# Fitting a minibinder to a Nocardia anti-sigma factor

The surface covered by this 79-residue minibinder combines a group of helices, carrying both charged and nonpolar side chains, with the exposed edge of a β-strand. It belongs to an anti-sigma factor from Nocardia yunnanensis. The binder lays its first and third helices against the helical part and pairs its N-terminal strand with the edge.

Target sequence: MESGEWDMIVDGAGVRARRHTGRVGLWVPAEASQLTILRAVTETVLLTADFTLDVVTDVRVALDEVATAIVLSAVPDGTIECEFVLDSGQVEVTVSAVTASGDVFAQNDFARHLLGAMTDTMRIAHENLDHQRGGYPLSVYFVRRT

Starting binder: MNVIEIEAIRDKPDREFVRLVRNLLLELYYFAEQGGADINEERIEEIIDKIRERSSRFDSKQLENLREHLRRQLEVLIR

Co-folded model of the target and the binder:
């Protein structure tokens, strides 16, 4: 899938830019050694979309905080799935995994404080224990606006 | 289902400390990626001591919270 491109659309109200939403997804095993791949992709995706270094750093460190928490609570053979949705005004990130605990961030006030400082919106949702997957499905969604 | 919403605090009074921590974490990840300096308990204490020695702006509770956070990160960084 190609990344989005900006183009110009002319209509009856004048000239408007039609945005192409950039969308990139990947998964890695939920293992410490695999986080390097996640970091490299994050930086590359955001810099090639011309986000500032301040935005890129906030997103990268926020994602690292989430991924680290997932690795520390990972189930056997677990994965981290990540999707970036980009436009000119913001970065949206969705992270999915299965964790051994249903409260990965609940008792970590410091991590939640950092995440609040680096994102504009963040929701962390654990589903009920999924016996087929051997853990608690986790979904993390955050937005960083320019 | 258990949902936690994180409050945005990018304009709160402790912003300077949080940005220091952010930049520190980025540096540590960079060193780990490049096969640089070893990250261990002694390195963490050196970092905390240097911050305490160089800046009176950060109180002991902030530095203790940072120390504990770096120890948690160490569990992952040493692969």
């Amino acid at each position: 899938m190609e990344s989005g491109e900006w183009d110009m659309i002319v209509d009856g109200a004048g000239v408007r830019a039609r945005r192409h939403t950039g969308r990139v997804g990947l998964w890695v095993p939920a293992e410490a050694s695999q986080l390097t791949i996640l970091r490299a992709v994050t930086e590359t995706v955001l810099l090639t979309a011309d986000f500032t270094l301040d935005v890129v750093t906030d997103v990268r460190v926020a994602l690292d905080e989430v991924a680290t928490a997932i690795v520390l609570s990972a189930v056997p053979d677990g994965t981290i799935e990540c999707e970036f949705v980009l436009d000119s005004g913001q970065v949206e990130v969705t992270v999915s995994a299965v964790t051994a605990s249903g409260d990965v961030f609940a008792q970590n006030d410091f991590a939640r404080h950092l995440l609040g400082a680096m994102t504009d919106t963040m929701r962390i949702a654990h589903e009920n224990l999924d016996h087929q997957r051997g853990g608690y499905p986790l979904s993390v969604y955050f937005v960083r606006r320019t | 289902m258990n949902v936690i919403e994180i409050e945005a605090i990018r304009d709160k009074p402790d912003r300077e400390f949080v940005r220091l921590v952010r930049n520190l974490l980025l540096e540590l990840y960079y060193f780990a990626e490049q096969g640089g300096a070893d990250i261990n308990e002694e390195r963490i204490e050196e970092i905390i001591d240097k911050i305490r020695e160089r800046s009176s702006r950060f109180d002991s509770k902030q530095l203790e919270n940072l120390r504990e956070h770096l120890r948690r990160q160490l569990e992952v960084l040493i692969r």

All structures and binding effects here are model predictions, and experiments might show otherwise. Each design mutates the template, the best binder so far, and is compared with it.

## Design 1

Mutating glutamate 33 to aspartate, in the first helix, is predicted to boost binding. Glu33 forms a salt bridge with target Arg60. The shorter Asp33 pairs with target Arg39 instead and adds a hydrogen bond to Thr36, which suggests that its carboxylate is better placed. This design becomes the template.

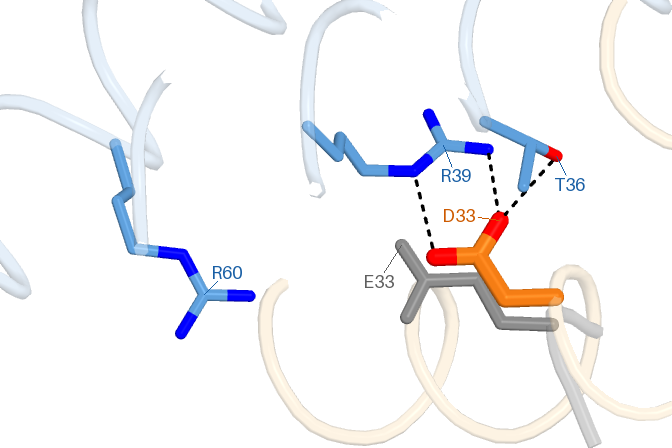
Glutamate 33 to aspartate near target Thr36, Arg39 and Arg60, with the old side chain gray, the new one orange and target residues blue. Dashes in these pictures mark polar contacts in a single prediction; the text goes by what most predictions agree on, which may be fewer bonds.

## Design 2

Isoleucine 9 to valine, valine 18 to alanine and leucine 24 to valine together score above the template. Val9, in the loop after the strand, keeps the backbone hydrogen bond to target Gly116 and the contacts with His113 and Ala117. In the first helix, Ala18 only grazes target Leu114 and Ala117, where valine rested, and position 24 stays off the interface. These contacts do not explain the gain, and no single mutation can be credited. All three are carried forward.

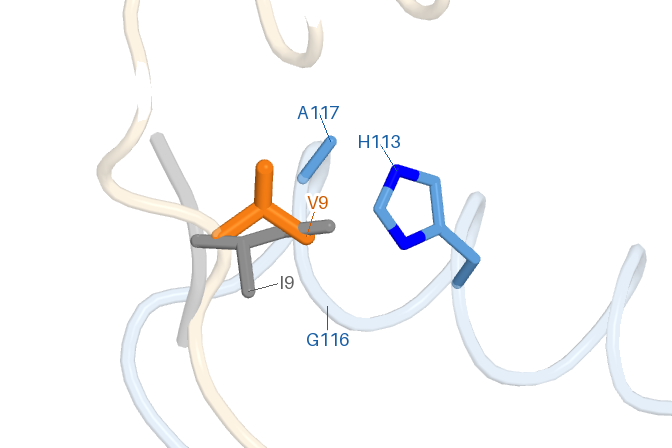
Isoleucine 9 to valine beside target His113, Gly116 and Ala117.

## Design 3

With alanine 8 changed to tryptophan, the binder is predicted to bind much more weakly. Alanine hardly meets the target, whereas Trp8 spreads across target Ala117 to Asp120. Neighboring Val9, however, loses its hydrogen bond to target Gly116, and Ile6 leaves target Ile124. The bulky ring probably displaces the loop, so the template stays.

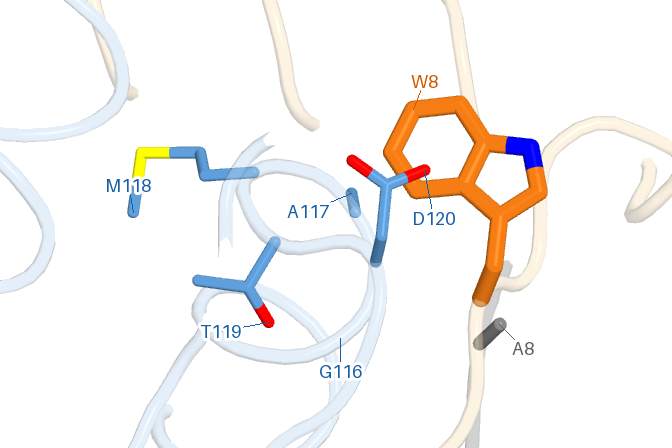
Alanine 8 to tryptophan with target Gly116, Ala117, Met118, Thr119 and Asp120.

## Design 4

Isoleucine 4 to glutamate, isoleucine 6 to valine and asparagine 65 to aspartate are jointly predicted to diminish binding. Glu4, in the strand, trades nonpolar contact with target Phe105 and Ala106 for a salt bridge to Arg112. Val6 no longer reaches target Arg112 or Leu115, and Asp65 puts a charge against target Phe110. Poorer hydrophobic packing is a plausible cause, though the three effects cannot be separated.

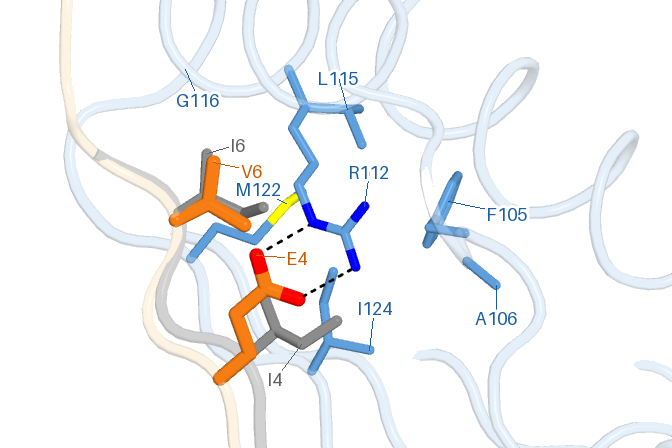
Isoleucine 6 to valine and isoleucine 4 to glutamate among target Phe105, Ala106, Arg112, Leu115, Met122 and Ile124.

## Design 5

Changing arginine 22 to lysine leaves predicted binding about the same. From the first helix, arginine bridges target Asp54 and Asp58. Lysine keeps the Asp58 bridge, loses Asp54 and Val61, and hydrogen-bonds to Thr57. Either positive side chain seems to suit this acidic patch, and the template keeps arginine.

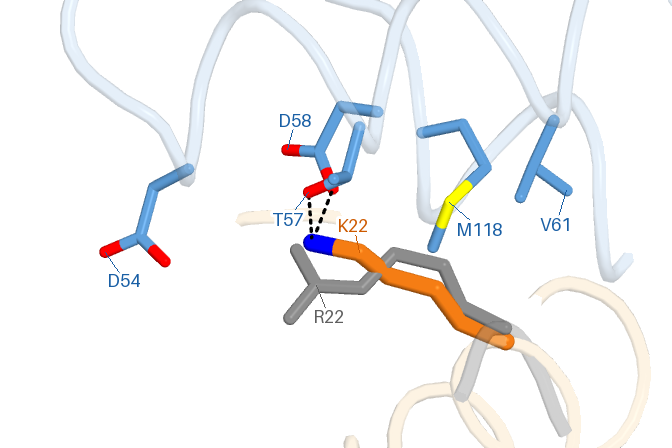
Arginine 22 to lysine with target Asp54, Thr57, Asp58, Val61 and Met118.

## Design 6

Arginine 72 to tyrosine, in the third helix, gives a design predicted to bind more tightly. Arginine touches only target Leu72, while tyrosine also covers Thr68, and binder His69 gains contact with target Ala111. A broad ring probably fills this largely uncharged spot better than a flexible, charged chain. Tyr72 joins the template.

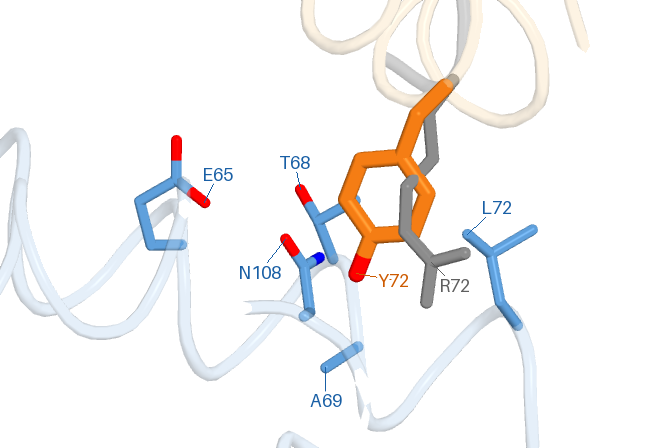
Arginine 72 to tyrosine near target Glu65, Thr68, Ala69, Leu72 and Asn108.

## Design 7

Replacing tyrosine 72 with leucine scores below the template. Like the earlier arginine, leucine reaches target Leu72 but not Thr68, and binder His69 loses target Ala111. Hydrophobicity alone thus seems insufficient without the ring's reach, and tyrosine stays.

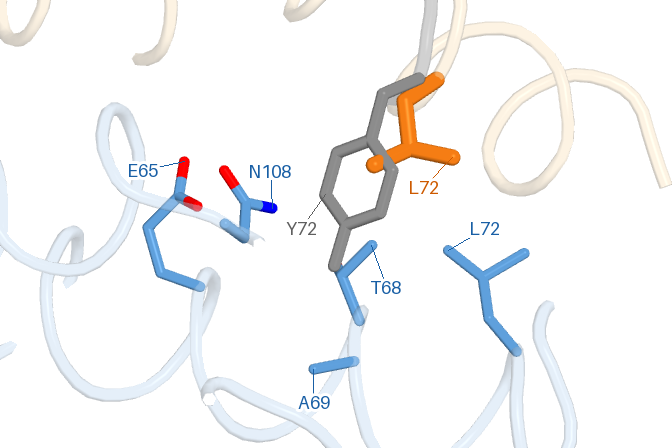
Tyrosine 72 to leucine near target Glu65, Thr68, Ala69, Leu72 and Asn108.

## Design 8

The combination of arginine 19 to tyrosine, tyrosine 29 to phenylalanine and serine 60 to aspartate is predicted to bind more weakly. In the first helix, Tyr19 gives up the salt bridge to target Asp54, and Phe29 keeps target Arg39 and Asp64 but loses Val61. Position 60 makes no lasting contact either way. The missing charge pair may matter, but it is not tested alone.

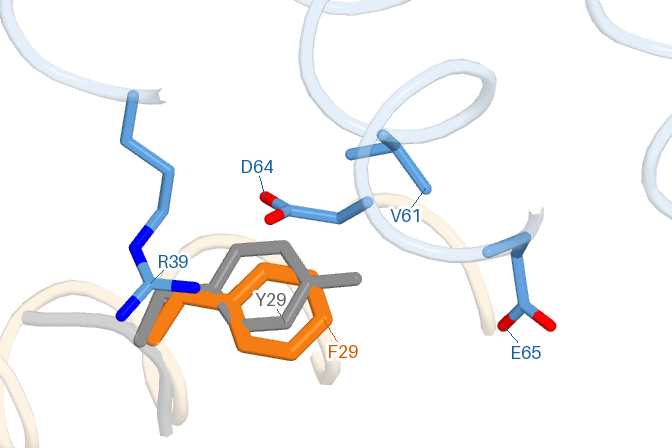
Tyrosine 29 to phenylalanine with target Arg39, Val61, Asp64 and Glu65.

## Design 9

Asparagine 2 to arginine scores level with the template and is not kept. Both residues hydrogen-bond to target His126 through the backbone, an interaction that makes little demand on the side chain.

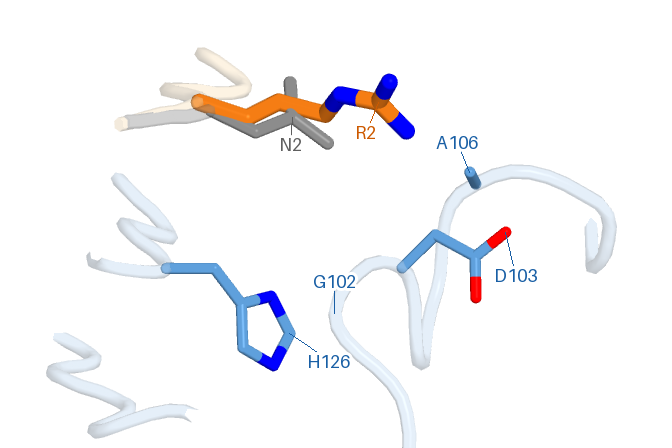
Asparagine 2 to arginine near target Gly102, Asp103, Ala106 and His126.

## Design 10

Together, valine 3 to isoleucine, valine 9 to isoleucine and histidine 69 to asparagine are predicted to diminish binding sharply. Both isoleucines keep the valines' partners. Asn69, in the third helix, still hydrogen-bonds to target Glu65 and touches Phe110 but loses Ala111, while binder Glu5 loses its salt bridge to target Arg123. These modest changes do not clearly account for so large a drop.

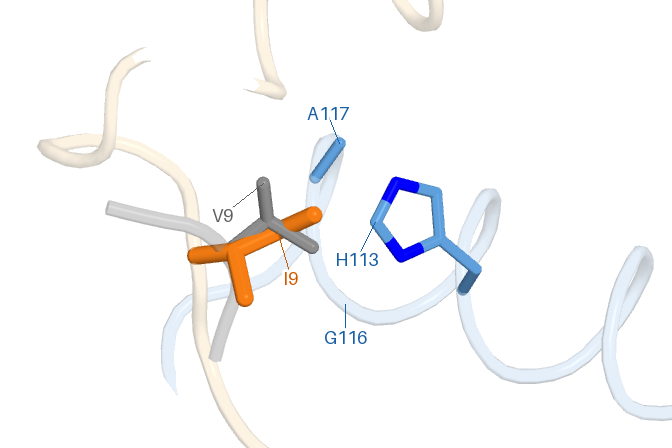
Valine 9 to isoleucine beside target His113, Gly116 and Ala117.

## Design 11

Predicted binding is essentially unchanged by leucine 26 to threonine. Leucine, in the first helix, rests on target Thr57 and Val61, which the smaller threonine only brushes. This contact appears to contribute little, and the template keeps leucine.

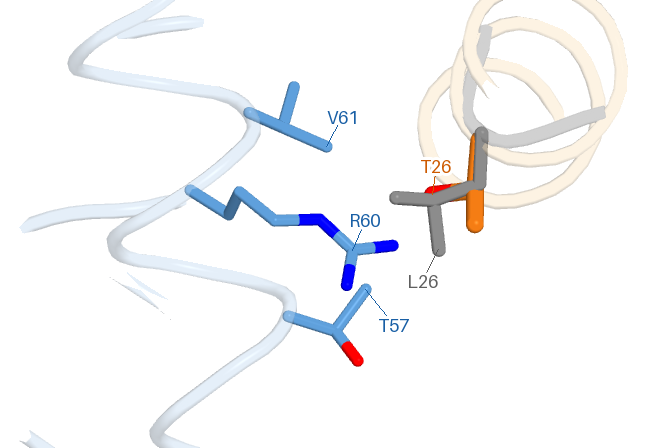
Leucine 26 to threonine with target Thr57, Arg60 and Val61.

## Design 12

Valine 76 to histidine scores far below the template. Near the end of the third helix, valine nestles among target Ala32, Thr68, Val71 and Leu72. Histidine loses the last two and meets Leu35, while binder Tyr29 and Arg79 also lose contacts. The ring is probably too large for this hollow.

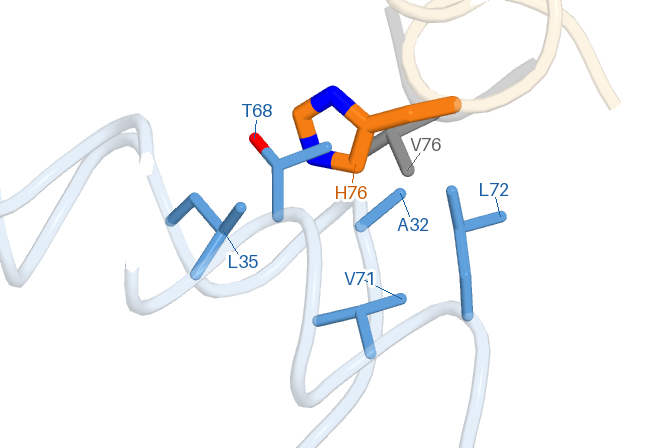
Valine 76 to histidine among target Ala32, Leu35, Thr68, Val71 and Leu72.

## Design 13

Mutating the binder's alanine 32 to lysine makes no appreciable difference to predicted binding. Alanine has no lasting target contact, and lysine only skims target Arg39, so this first-helix position appears peripheral. The template is unchanged.

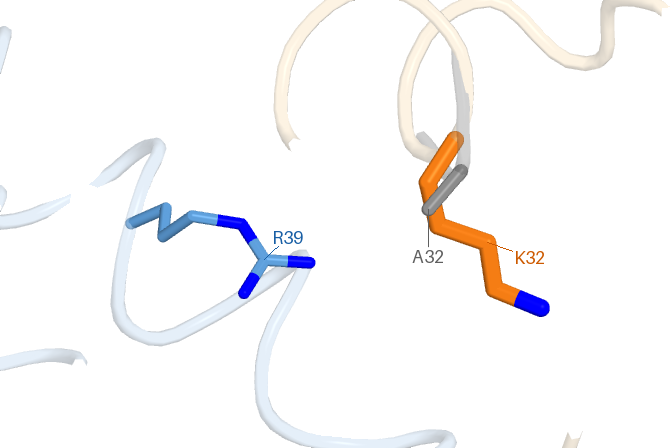
Binder alanine 32 to lysine near target Arg39.

## Design 14

A design with asparagine 2 to serine, isoleucine 4 to valine and aspartate 33 to glutamate is predicted to bind far more weakly. Ser2 and Val4 preserve the strand's backbone pairing, but Val4 loses target Ala106. Glu33 lacks aspartate's hydrogen bond to target Thr36 and salt bridge to Arg39. Design 1 suggests that this reversal contributes, although the strand mutations may share the cost.

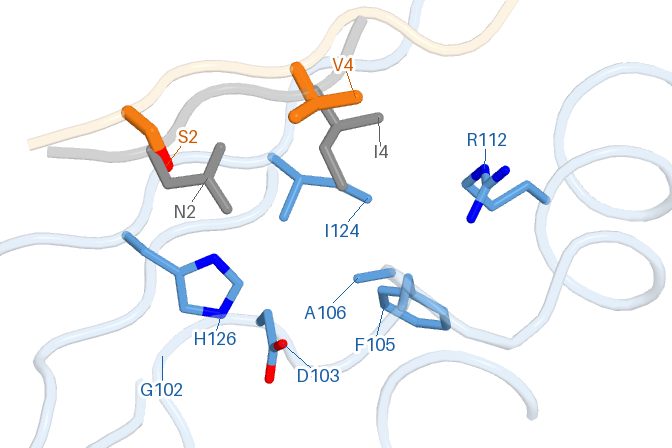
Isoleucine 4 to valine and asparagine 2 to serine near target Asp103, Phe105, Ala106, Arg112, Ile124 and His126.

## Design 15

Tyrosine 29 to phenylalanine, glutamine 73 to lysine and valine 76 to threonine together score about even with the template, which stays. Phe29 keeps tyrosine's partners, hinting that the hydroxyl is dispensable. Lys73 replaces a hydrogen bond to target Glu65 with salt bridges to Asp64 and Glu65. Thr76 exchanges target Val71 and Leu72 for Leu35, just as histidine does, so its valine-like size may be why it is tolerated. Gains and losses could also be canceling.

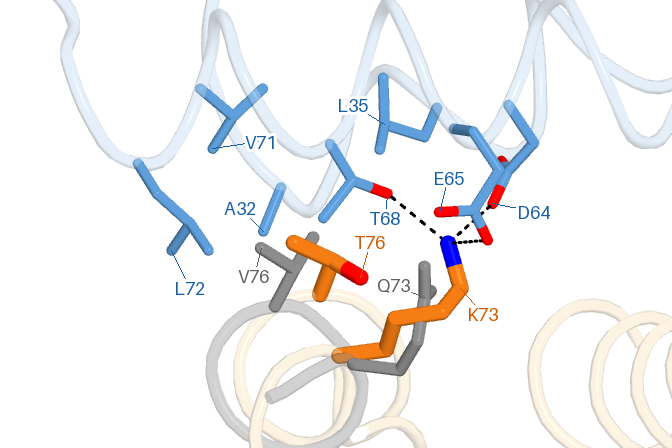
Valine 76 to threonine and glutamine 73 to lysine with target Ala32, Leu35, Asp64, Glu65, Thr68, Val71 and Leu72.

## Design 16

Aspartate 14 to glutamate, glutamine 73 to methionine and glutamate 75 to glutamine leave predicted binding much as it is. Glu14 still lies against target His113. Met73 keeps target Thr68 but gives up the hydrogen bond to Glu65, while Gln75 settles against target Leu72. That hydrogen bond seems expendable in this combination, and none of the mutations is kept.

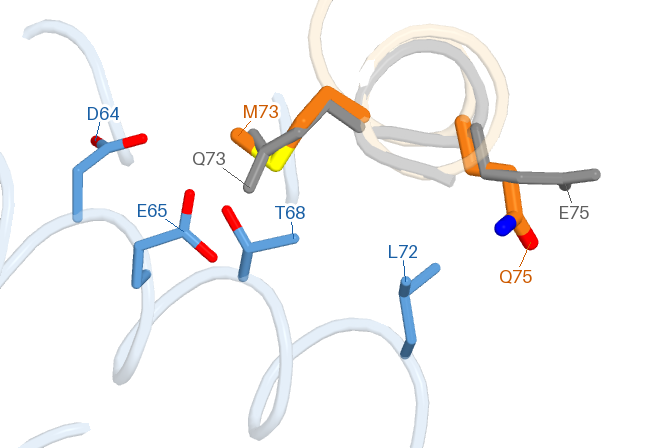
Glutamine 73 to methionine and glutamate 75 to glutamine with target Asp64, Glu65, Thr68 and Leu72.

## Design 17

On its own, glutamine 73 to lysine scores on a par with the template. Lysine again forms salt bridges to target Asp64 and Glu65, and it hydrogen-bonds to Thr68. The cost of stripping water from these charges may offset their attraction. Glutamine stays.

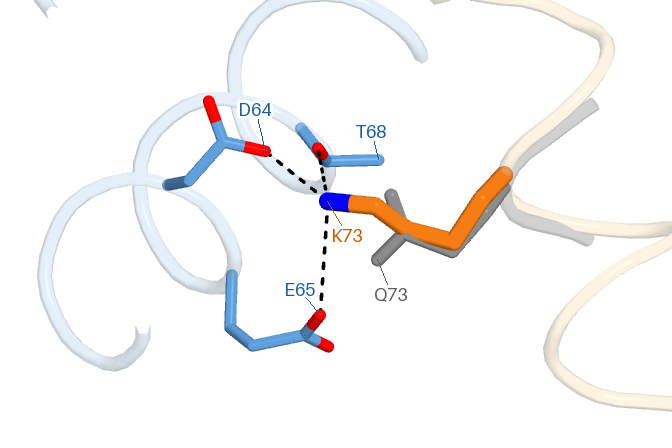
Glutamine 73 to lysine with target Asp64, Glu65 and Thr68.

## Design 18

Asparagine 2 to lysine is predicted to bind about as tightly as the template and is not adopted. As with arginine, the backbone hydrogen bond to target His126 persists and the side chain finds no steady partner.

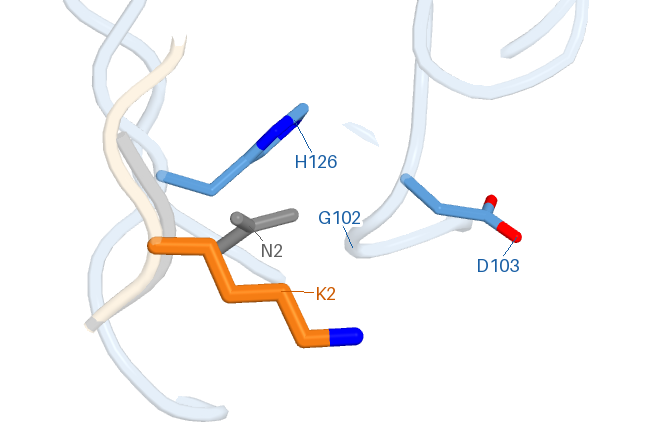
Asparagine 2 to lysine near target Gly102, Asp103 and His126.

## Design 19

Arginine 15 to histidine, leucine 66 to lysine and glutamate 75 to aspartate are predicted to diminish binding severely. The variant cannot be placed reliably on the target, so its contacts are unknown. In the template, Arg15 and Glu75 only graze the target, whereas Leu66 lies against target Phe110. A charge at that nonpolar contact is a likely culprit, though it is not isolated.

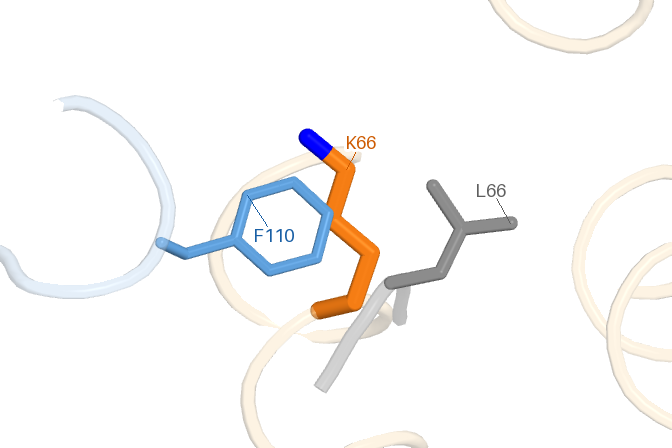
Leucine 66 to lysine beside target Phe110, with the variant overlaid on the template's pose.

## What the target wants

Design 6 is the best overall, with a confidently modeled interface and much tighter predicted binding than the starting binder. It carries Val9, Ala18, Val24, Asp33 and Tyr72.

Final binder: MNVIEIEAVRDKPDREFARLVRNVLLELYYFADQGGADINEERIEEIIDKIRERSSRFDSKQLENLREHLRYQLEVLIR

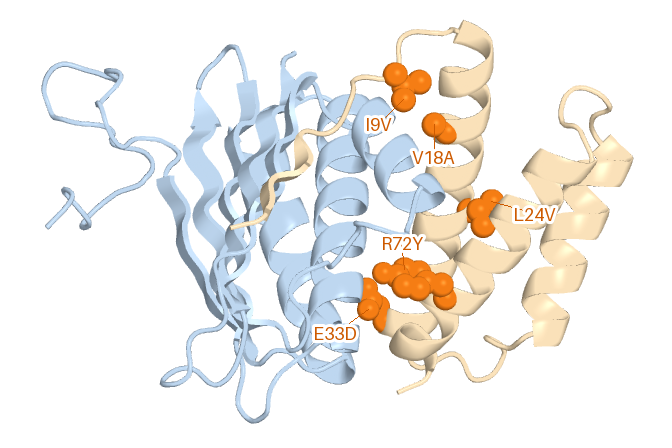
The whole final complex, with the target pale blue, the binder pale orange and side chains that differ from the start as orange spheres.

Along the target's strand edge, the predictions favor intact backbone pairing through binder positions 2, 4 and 6, followed by a compact loop with alanine at 8 and Val9 bonded to target Gly116. Isoleucines at 4 and 6 are worth keeping, although they are changed only in combinations.

On the helices, the predictions favor a short acid at binder position 33 for target Thr36 and Arg39, tyrosine at 72 across target Thr68 and Leu72, and a small branched residue at 76. Positive side chains at 19 and 22 face target Asp54 and Asp58, while binder Phe17, Val21, Leu66 and His69 surround target Phe110. Binder positions 2, 26, 32 and 73 tolerate the substitutions tried singly.

The changes to avoid are bulky rings at binder positions 8 and 76, a longer acid at 33 and, less certainly, new charges against nonpolar target residues. Extra contacts or salt bridges do not by themselves improve predicted binding.